The starting design is a 63-residue minibinder set against a LysR substrate-binding domain-containing protein from Alphaproteobacteria.

Target: MFAPLVLPFLQRFPAVAIDLVTEGRLVDIVGDGFDFGIRSRDLVPSDMIAVPLGPPRRHVVVAAPAYVAAHGRPLVPPDLHAHECIRIRLPNGALLHWRFEKDGRPLQIDVPGRLTLDEASLSRIAVLDAAGIGFFMESDVRDDLAAGRLEPVLADWLPRQSPLCLYYPGRRHPSAAFTAFVDMARAAAKAAA

Starting design: MSENIELKAKRLELLLEVLQEIVDVFGKYDEDEEFKVRIEEEKDEDDGEPIFVLRIKISNINN

This is the structural model for those sequences.
């Protein structure tokens, strides 16, 4: 739901325009002329300058204690195929793939479930009501975990977390606007550290 | 710094805030999301003031 988050901001600052193109549109097949990319730090090429754009993203898999009592606890990610999982539809329309990693080996589960939701707050309500197992940003369920309303499952299987980083080549001479923008991003990242 | 420099700096700070919000929405769950971004400076047709255009392409690295 990016429009409700962005529109009030744009209305306050008419000197900013946004042209957003999402995957699944083939209009920008030959996409040259970009100033920088944003990826997880682990995926940034080593010859690029990288600037963090926030804290590491932490994901958790959780269930209500009542769900676990009634249905058992998954012990490994493939066990999720025998559980009710709350599936997440991403803003681009695709279903979220639940990604796991143990001992450096990645594993992806396309979880089963009768409920698919596109908003974390709705998914949280469903999981709190013991409708199934959910996948969240840790920050979305931090208070529920602390209060014992939700409990983690598969915690040993969650991947290492990396921040998203802005990245660009160091030897290109970008526009003045880009240079000023990157200087601000560096200052914001240092202030957050 | 001159007033134009301060105004331009404020506009660029706002671009960073907008970019971070878009990245938070689209990159919340998917670690293989890639964002390619271009910042352009244009002039408003009505008053000639500079406008910053934030062009964003969102794609999955594995697709």
């Amino acid at each position: 739901m990016f429009a409700p988050l962005v529109l009030p901001f744009l209305q306050r600052f008419p000197a900013v325009a946004i042209d957003l193109v999402t995957e699944g549109r083939l209009v920008d097949i030959v996409g040259d002329g970009f100033d920088f990319g944003i990826r997880s730090r682990d995926l940034v090429p080593s010859d690029m300058i990288a600037v963090p754009l926030g804290p590491p993203r932490r994901h958790v898999v959780v269930a209500a204690p009542a769900y676990v009592a009634a249905h058992g606890r998954p012990l490994v990610p493939p066990d999720l195929h025998a559980h009710e999982c709350i599936r997440i539809r991403l803003p681009n329309g695709a279903l979220l793939h639940w990604r796991f990693e143990k001992d450096g080996r990645p594993l992806q589960i396309d979880v089963p479930g009768r409920l698919t939701l596109d908003e974390a707050s709705l998914s949280r309500i469903a999981v709190l009501d013991a409708a199934g197992i959910g996948f969240f940003m840790e920050s979305d369920v931090r208070d529920d975990l602390a209060a014992g309303r939700l409990e983690p499952v598969l915690a040993d299987w969650l991947p290492r977390q990396s921040p998203l980083c802005l990245y660009y080549p160091g030897r290109r001479h970008p526009s003045a606007a880009f240079t000023a923008f990157v200087d601000m991003a560096r200052a914001a990242a240092k202030a957050a550290a | 710094m001159s007033e134009n420099i301060e105004l331009k700096a404020k506009r660029l700070e706002l671009l960073l805030e907008v970019l971070q919000e878009i990245v938070d929405v689209f990159g919340k769950y998917d670690e293989d999301e890639e964002f390619k971004v271009r910042i352009e400076e244009e002039k408003d047709e009505d008053d000639g003031e500079p406008i910053f255009v934030l062009r964003i392409k969102i794609s999955n690295i594995n697709n």

The binder's helix lies on hydrophobic target residues including Phe36, Phe181 and Met184. Its second strand pairs with target residues 35 to 38, and its third with residues 15 to 23. All structures and binding changes here are computed, not measured.

## Mutant 1

Problem: Binder Leu15 packs on target Val16 and Phe181, while Glu34 bonds to target Arg39 and Tyr167. How would you describe the impact of Leu15Ala with Glu34Asp on binding?

Solution: Positive, the prediction says, and this becomes the parent sequence. Asp34 keeps both bonds and reaches target Leu26. Ala15 leaves Phe181, which binder Leu12 now touches. A shorter acid apparently suffices, though neither mutation can be credited alone.

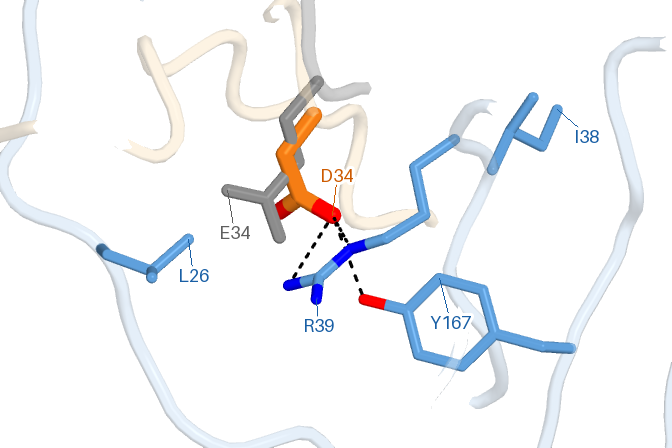
Glu34Asp near Leu26, Arg39 and Tyr167, with the old side chain gray, the new orange and target residues blue. Dashes in these pictures mark polar contacts in a single prediction; the discussion ignores those that don't recur across predictions.

## Mutant 2

Problem: Binder Arg38 rests on target Phe34, and Ile61 on target Arg39 and Leu43. What's the binding verdict on Arg38Asn with Ile61Lys?

Solution: Unfavorable: much weaker predicted binding. Asn38 gains hydrogen bonds to target Gly33 and Asp35, but Lys61 trades its partners for Leu26. Target Arg39 may repel the lysine.

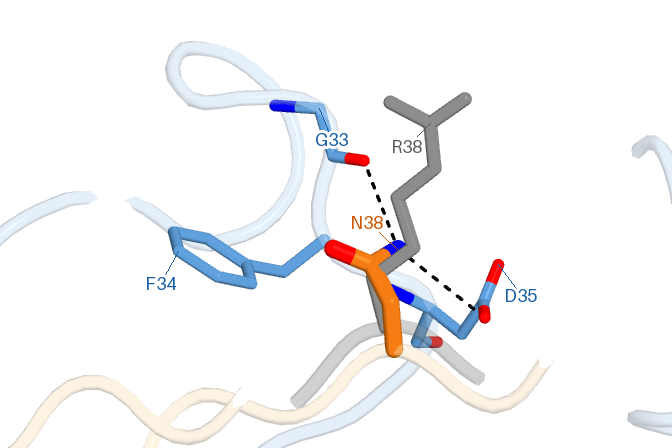
Arg38Asn beside target Gly33, Phe34 and Asp35.

## Mutant 3

Problem: Binder Phe26 packs on target Phe2, Leu5 and Leu20, Ile39 on Phe36 and Phe181, and Ile51 on Ala15. Do Phe26Met, Ile39Ser and Ile51His weaken the interaction?

Solution: Yes, severely in the model, which cannot place the binder reliably. Losing a ring and two greasy side chains plausibly undermines several hydrophobic patches at once.

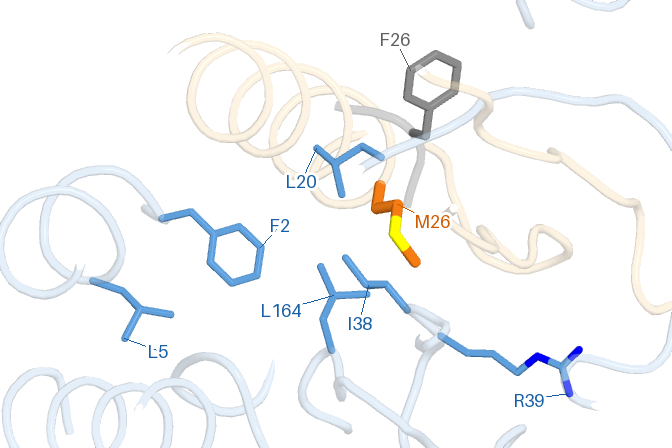
Phe26Met with target Phe2, Leu5 and Leu20.

## Mutant 4

Problem: Binder Phe26 sits in that same patch, Asp34 pairs with target Arg39, and Ile58 packs on target Leu20 and Thr22. What is the expected binding outcome of Phe26Leu, Asp34Arg and Ile58Arg?

Solution: Probably greatly diminished binding, with no dependable placement. Arg34 would face another positive charge, and Arg58 would bring charge to a greasy site. Either could contribute, as could the missing ring.

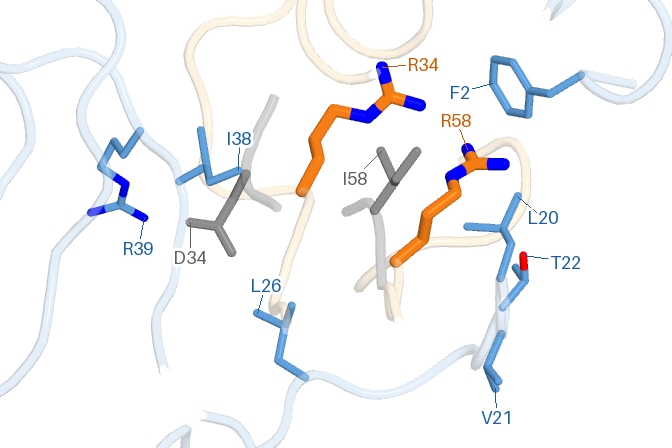
Ile58Arg and Asp34Arg with target Leu20, Thr22, Leu26 and Arg39.

## Mutant 5

Problem: Binder Val18 touches target Phe13, Val16 and Ile18, Asp32 forms a salt bridge with Arg99, and Phe35 lies against Ile38. How would you describe the impact of Val18Ile, Asp32Ser and Phe35Ile?

Solution: Strongly negative, most likely, as no convincing complex is predicted. Serine cannot keep the salt bridge, and the isoleucines may fit poorly, but the cause is unresolved.

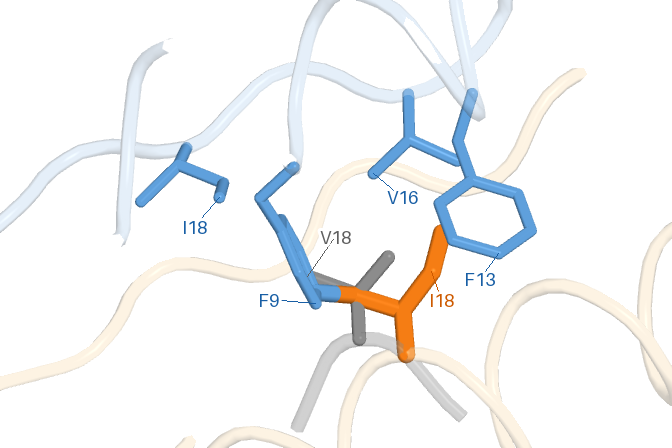
Val18Ile among target Phe9, Phe13, Val16 and Ile18.

## Mutant 6

Problem: Binder Arg11 touches target Ala15. In the third strand, Leu54 packs on target Val16, and Ile58 on Leu20 and Thr22. What's the verdict on Arg11Glu, Leu54Phe and Ile58Gln?

Solution: Unfavorable: far weaker modelled binding. Glu11 still touches Ala15 and the strand stays paired. Phe54 reaches target Phe181 while binder Leu12 loses it, and Gln58 stops packing. Backbone pairing probably cannot replace side-chain fit.

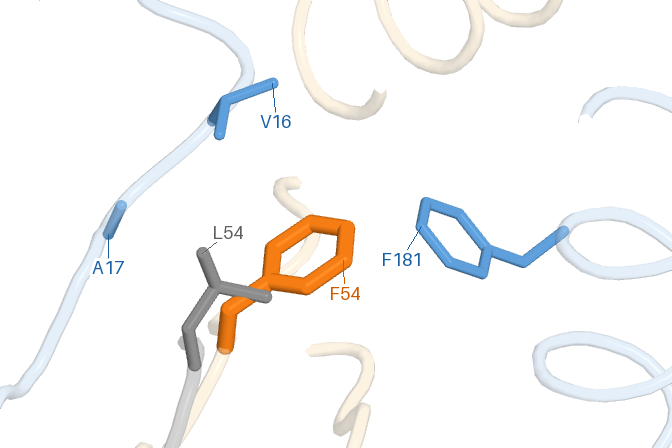
Leu54Phe beside target Val16, Ala17 and Phe181.

## Mutant 7

Problem: Binder Asp30 grazes target Arg57, while Val37 pairs with the target's backbone and packs on Phe36. Do Asp30Asn and Val37Thr weaken the interaction?

Solution: Yes, the predicted loss is large. Asn30 has no lasting partner and Thr37 keeps valine's contacts, so the contacts explain little. A hydroxyl beside Phe36, or the lost charge, may be costly.

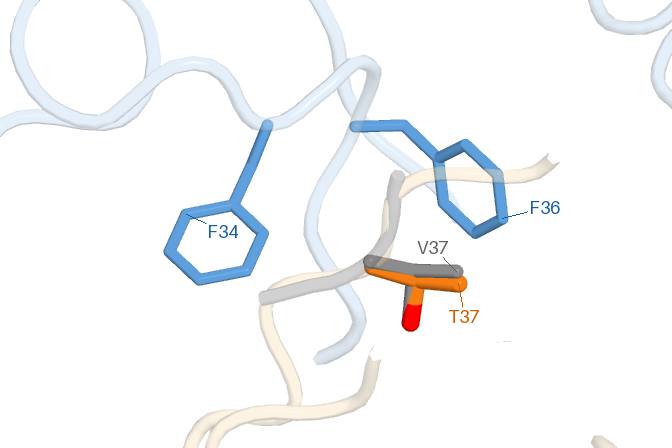
Val37Thr beside target Phe34 and Phe36.

## Mutant 8

Problem: Binder Asn4 has no steady partner, Leu16 packs on target Phe181 and Met184, and Glu31 only brushes the target. What is the expected outcome of Asn4Tyr, Leu16Phe and Glu31Asn?

Solution: Probably improved binding, and this becomes the parent sequence. The binder shifts. Tyr4, in the first strand, pairs with the backbone of target Val21 and contacts Glu23 and Ile29. Phe16 adds target Leu53 and Ala185, while Asn31 makes no steady contact. Both rings plausibly help by covering more surface.

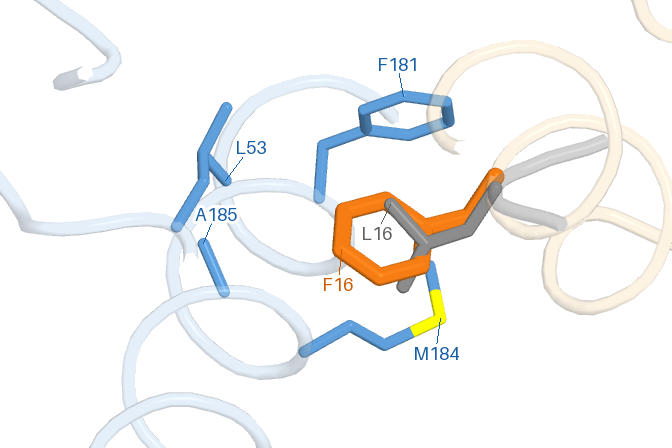
Leu16Phe against target Leu53, Phe181, Met184 and Ala185.

## Mutant 9

Problem: Binder Glu13 touches target Met184, Phe16 fills the patch just described, and Arg38 skims target residues 32 to 35. How would you describe the impact of Glu13Leu, Phe16Tyr and Arg38Lys?

Solution: Strongly negative, by prediction, and the binder moves. Leu13 keeps Met184 and Lys38 gains a salt bridge to target Asp35, but Tyr16 loses Leu53. Its hydroxyl may suit this oily patch poorly.

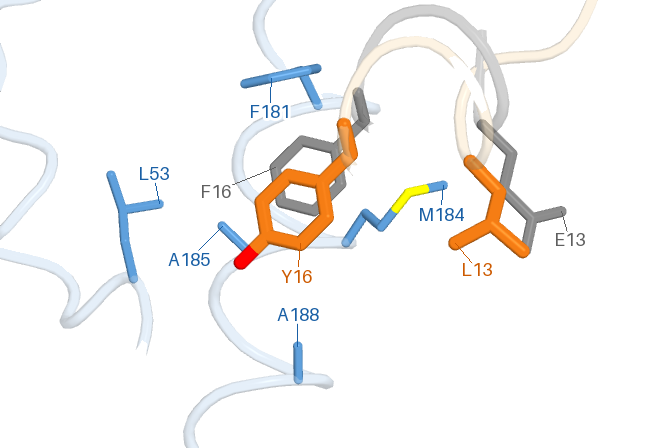
Phe16Tyr and Glu13Leu near target Leu53, Phe181 and Met184.

## Mutant 10

Problem: Binder Leu7 packs on target Val16, Asp30 barely reaches Arg99, and Asp34 bonds to Arg39 and Tyr167. What's the verdict on Leu7Phe, Asp30Tyr and Asp34Trp?

Solution: Unfavorable: much weaker computed binding. Phe7 adds target Ile18 and Tyr30 finds Pro91, but Trp34 merely leans on Arg39. Extra packing apparently fails to repay the acid's two lost bonds.

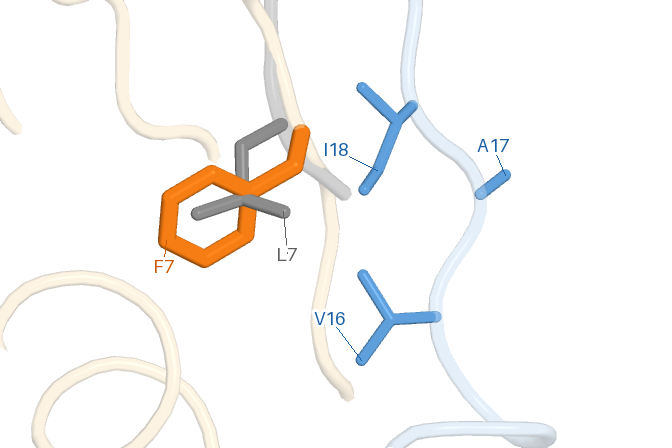
Leu7Phe beside target Val16, Ala17 and Ile18.

## Mutant 11

Problem: Binder Tyr4 contacts target Val21, Glu23 and Ile29. Phe26 now touches target Met1, Phe2, Leu5 and Pro91, and Leu54 touches Phe181. Do Tyr4Ala, Phe26Tyr and Leu54Glu weaken the interaction?

Solution: Yes, sharply in the prediction, which yields no trustworthy arrangement. Removing the ring at position 4 and putting an acid against Phe181 are plausible causes, though neither is isolated.

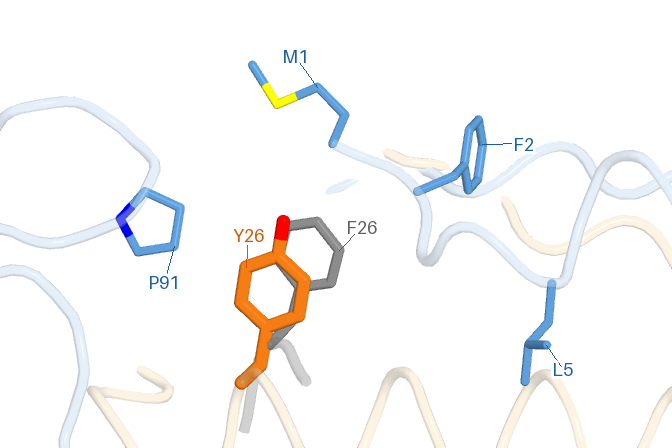
Phe26Tyr near target Met1, Phe2, Leu5 and Pro91.

## Mutant 12

Problem: Binder Glu3 touches the target's first two residues, Leu19 packs on Phe36, Ile38 and Phe181, and Lys28 forms a salt bridge with Asp140. What is the expected outcome of Glu3Met, Leu19Gly and Lys28Ile?

Solution: Probably diminished binding. Met3 finds target Leu20, but Gly19 loses its contacts and Ile28 keeps only Met137. The vacated patch and missing charge are likely costs, and glycine may loosen the helix.

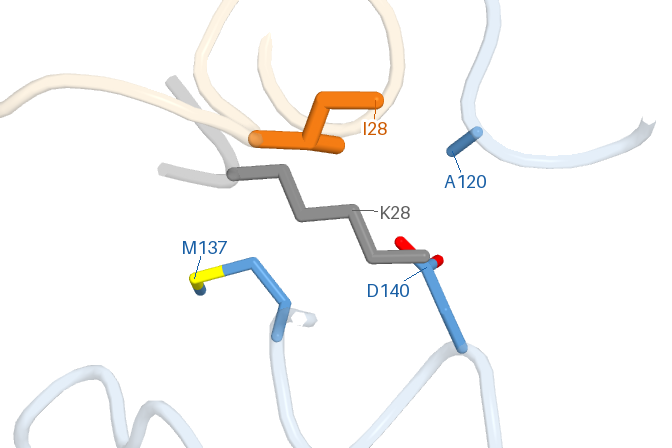
Lys28Ile near target Ala120, Met137 and Asp140.

## Mutant 13

Problem: Binder Ser2 hydrogen-bonds to target Glu23, Ala9 grazes Ala15 and Val16, and Ile39 packs on Phe36, Phe178 and Phe181. How would you describe the impact of Ser2Val, Ala9Gly and Ile39Val?

Solution: Negative, according to the model. Val2 loses Glu23, Gly9 hardly touches anything, and Val39 trades two phenylalanines for target Ala177. Valine may be too short for this aromatic cluster.

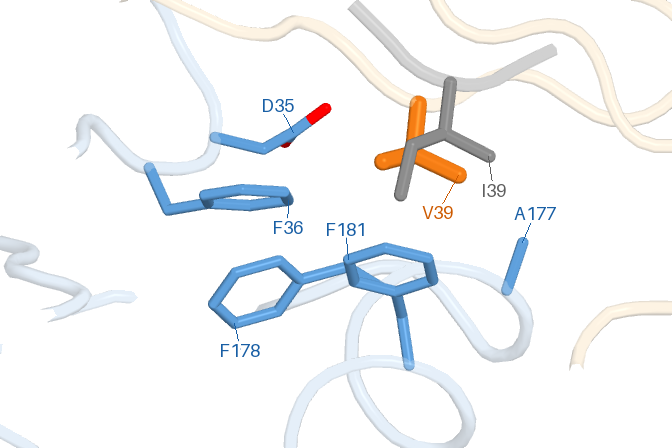
Ile39Val among target Phe36, Ala177, Phe178 and Phe181.

## Mutant 14

Problem: Binder Val25 packs on target Leu5, Phe26 on the patch around Phe2, and Lys28 contacts His59, Met137 and Asp140. What's the verdict on Val25Arg, Phe26Tyr and Lys28Arg?

Solution: Favorable: stronger predicted binding, giving a new parent sequence. Arg28 keeps all three partners, Tyr26 retains Phe2 and Pro91, and Arg25 only skims the surface. These contacts do not explain the gain, but tyrosine's presence suggests that Mutant 11 suffered from its other mutations.

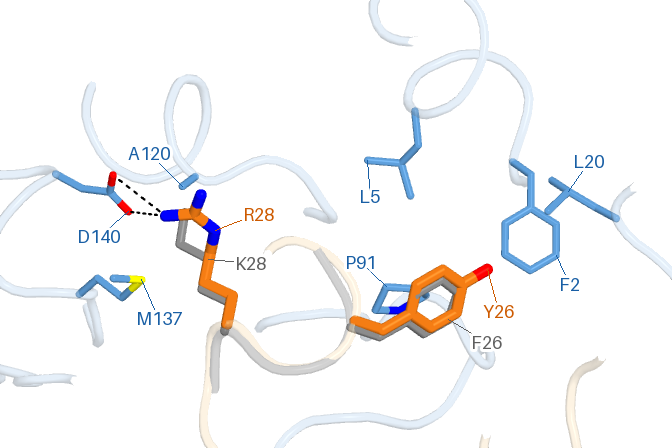
Lys28Arg and Phe26Tyr with target Phe2, Pro91, Met137 and Asp140.

## Mutant 15

Problem: In the binder's helix, Leu14 packs on target Phe13, Ala15 and Val16, Leu19 on Phe36, Ile38 and Phe181, and Val23 on Ile38. Do Leu14Gly, Leu19His and Val23Ile weaken the interaction?

Solution: Yes, the modelled interaction weakens. Ile23 keeps its partner, but Gly14 nearly loses contact and His19 retains only Phe181. Both leucines probably supply useful hydrophobic coverage.

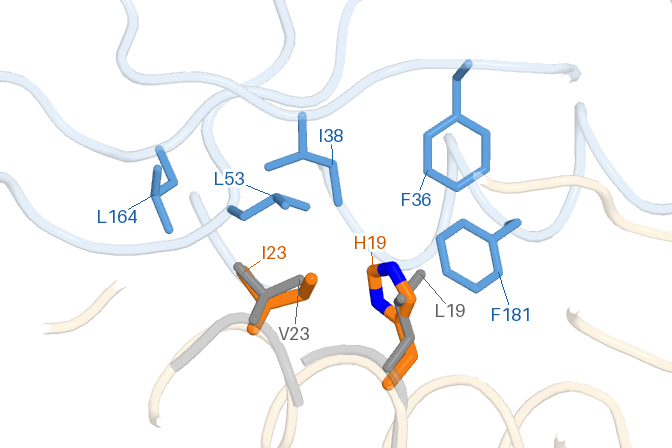
Leu19His and Val23Ile near target Phe36, Ile38 and Phe181.

## What this target wants

The best design is Mutant 14, which also carries the mutations of Mutants 1 and 8. It is predicted to bind far better than the start, with a confidently modelled interface.

Final design: MSEYIELKAKRLELAFEVLQEIVDRYGRYDNDEDFKVRIEEEKDEDDGEPIFVLRIKISNINN

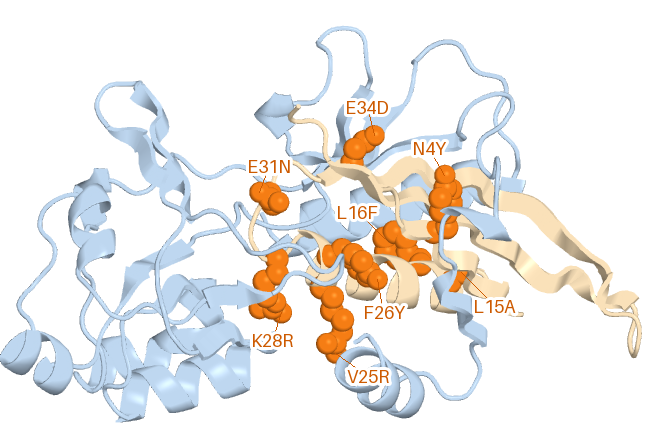
The final complex, with the target pale blue, the binder pale orange and side chains that differ from the start as orange spheres.

The predictions favor backbone pairing on two sides: the binder's second strand with target residues 35 to 38, and its first strand, now replacing the third, with residues 17 to 21. They favor hydrophobic binder residues Leu12, Phe16, Leu19, Ile39 and Leu54 around target Phe181, Leu14 and Val18 by target Phe13, and Val37 on target Phe36, with aromatic rings at binder positions 4 and 26.

They also favor matched charges: acids at binder positions 32 and 34 for target Arg99 and Arg39, and a base at 28 for target Asp140. They disfavor breaking these pairs, shrinking the helix's leucines to glycine, or putting polar groups in hydrophobic patches. Because every mutant combines several mutations, each single-position preference remains an inference.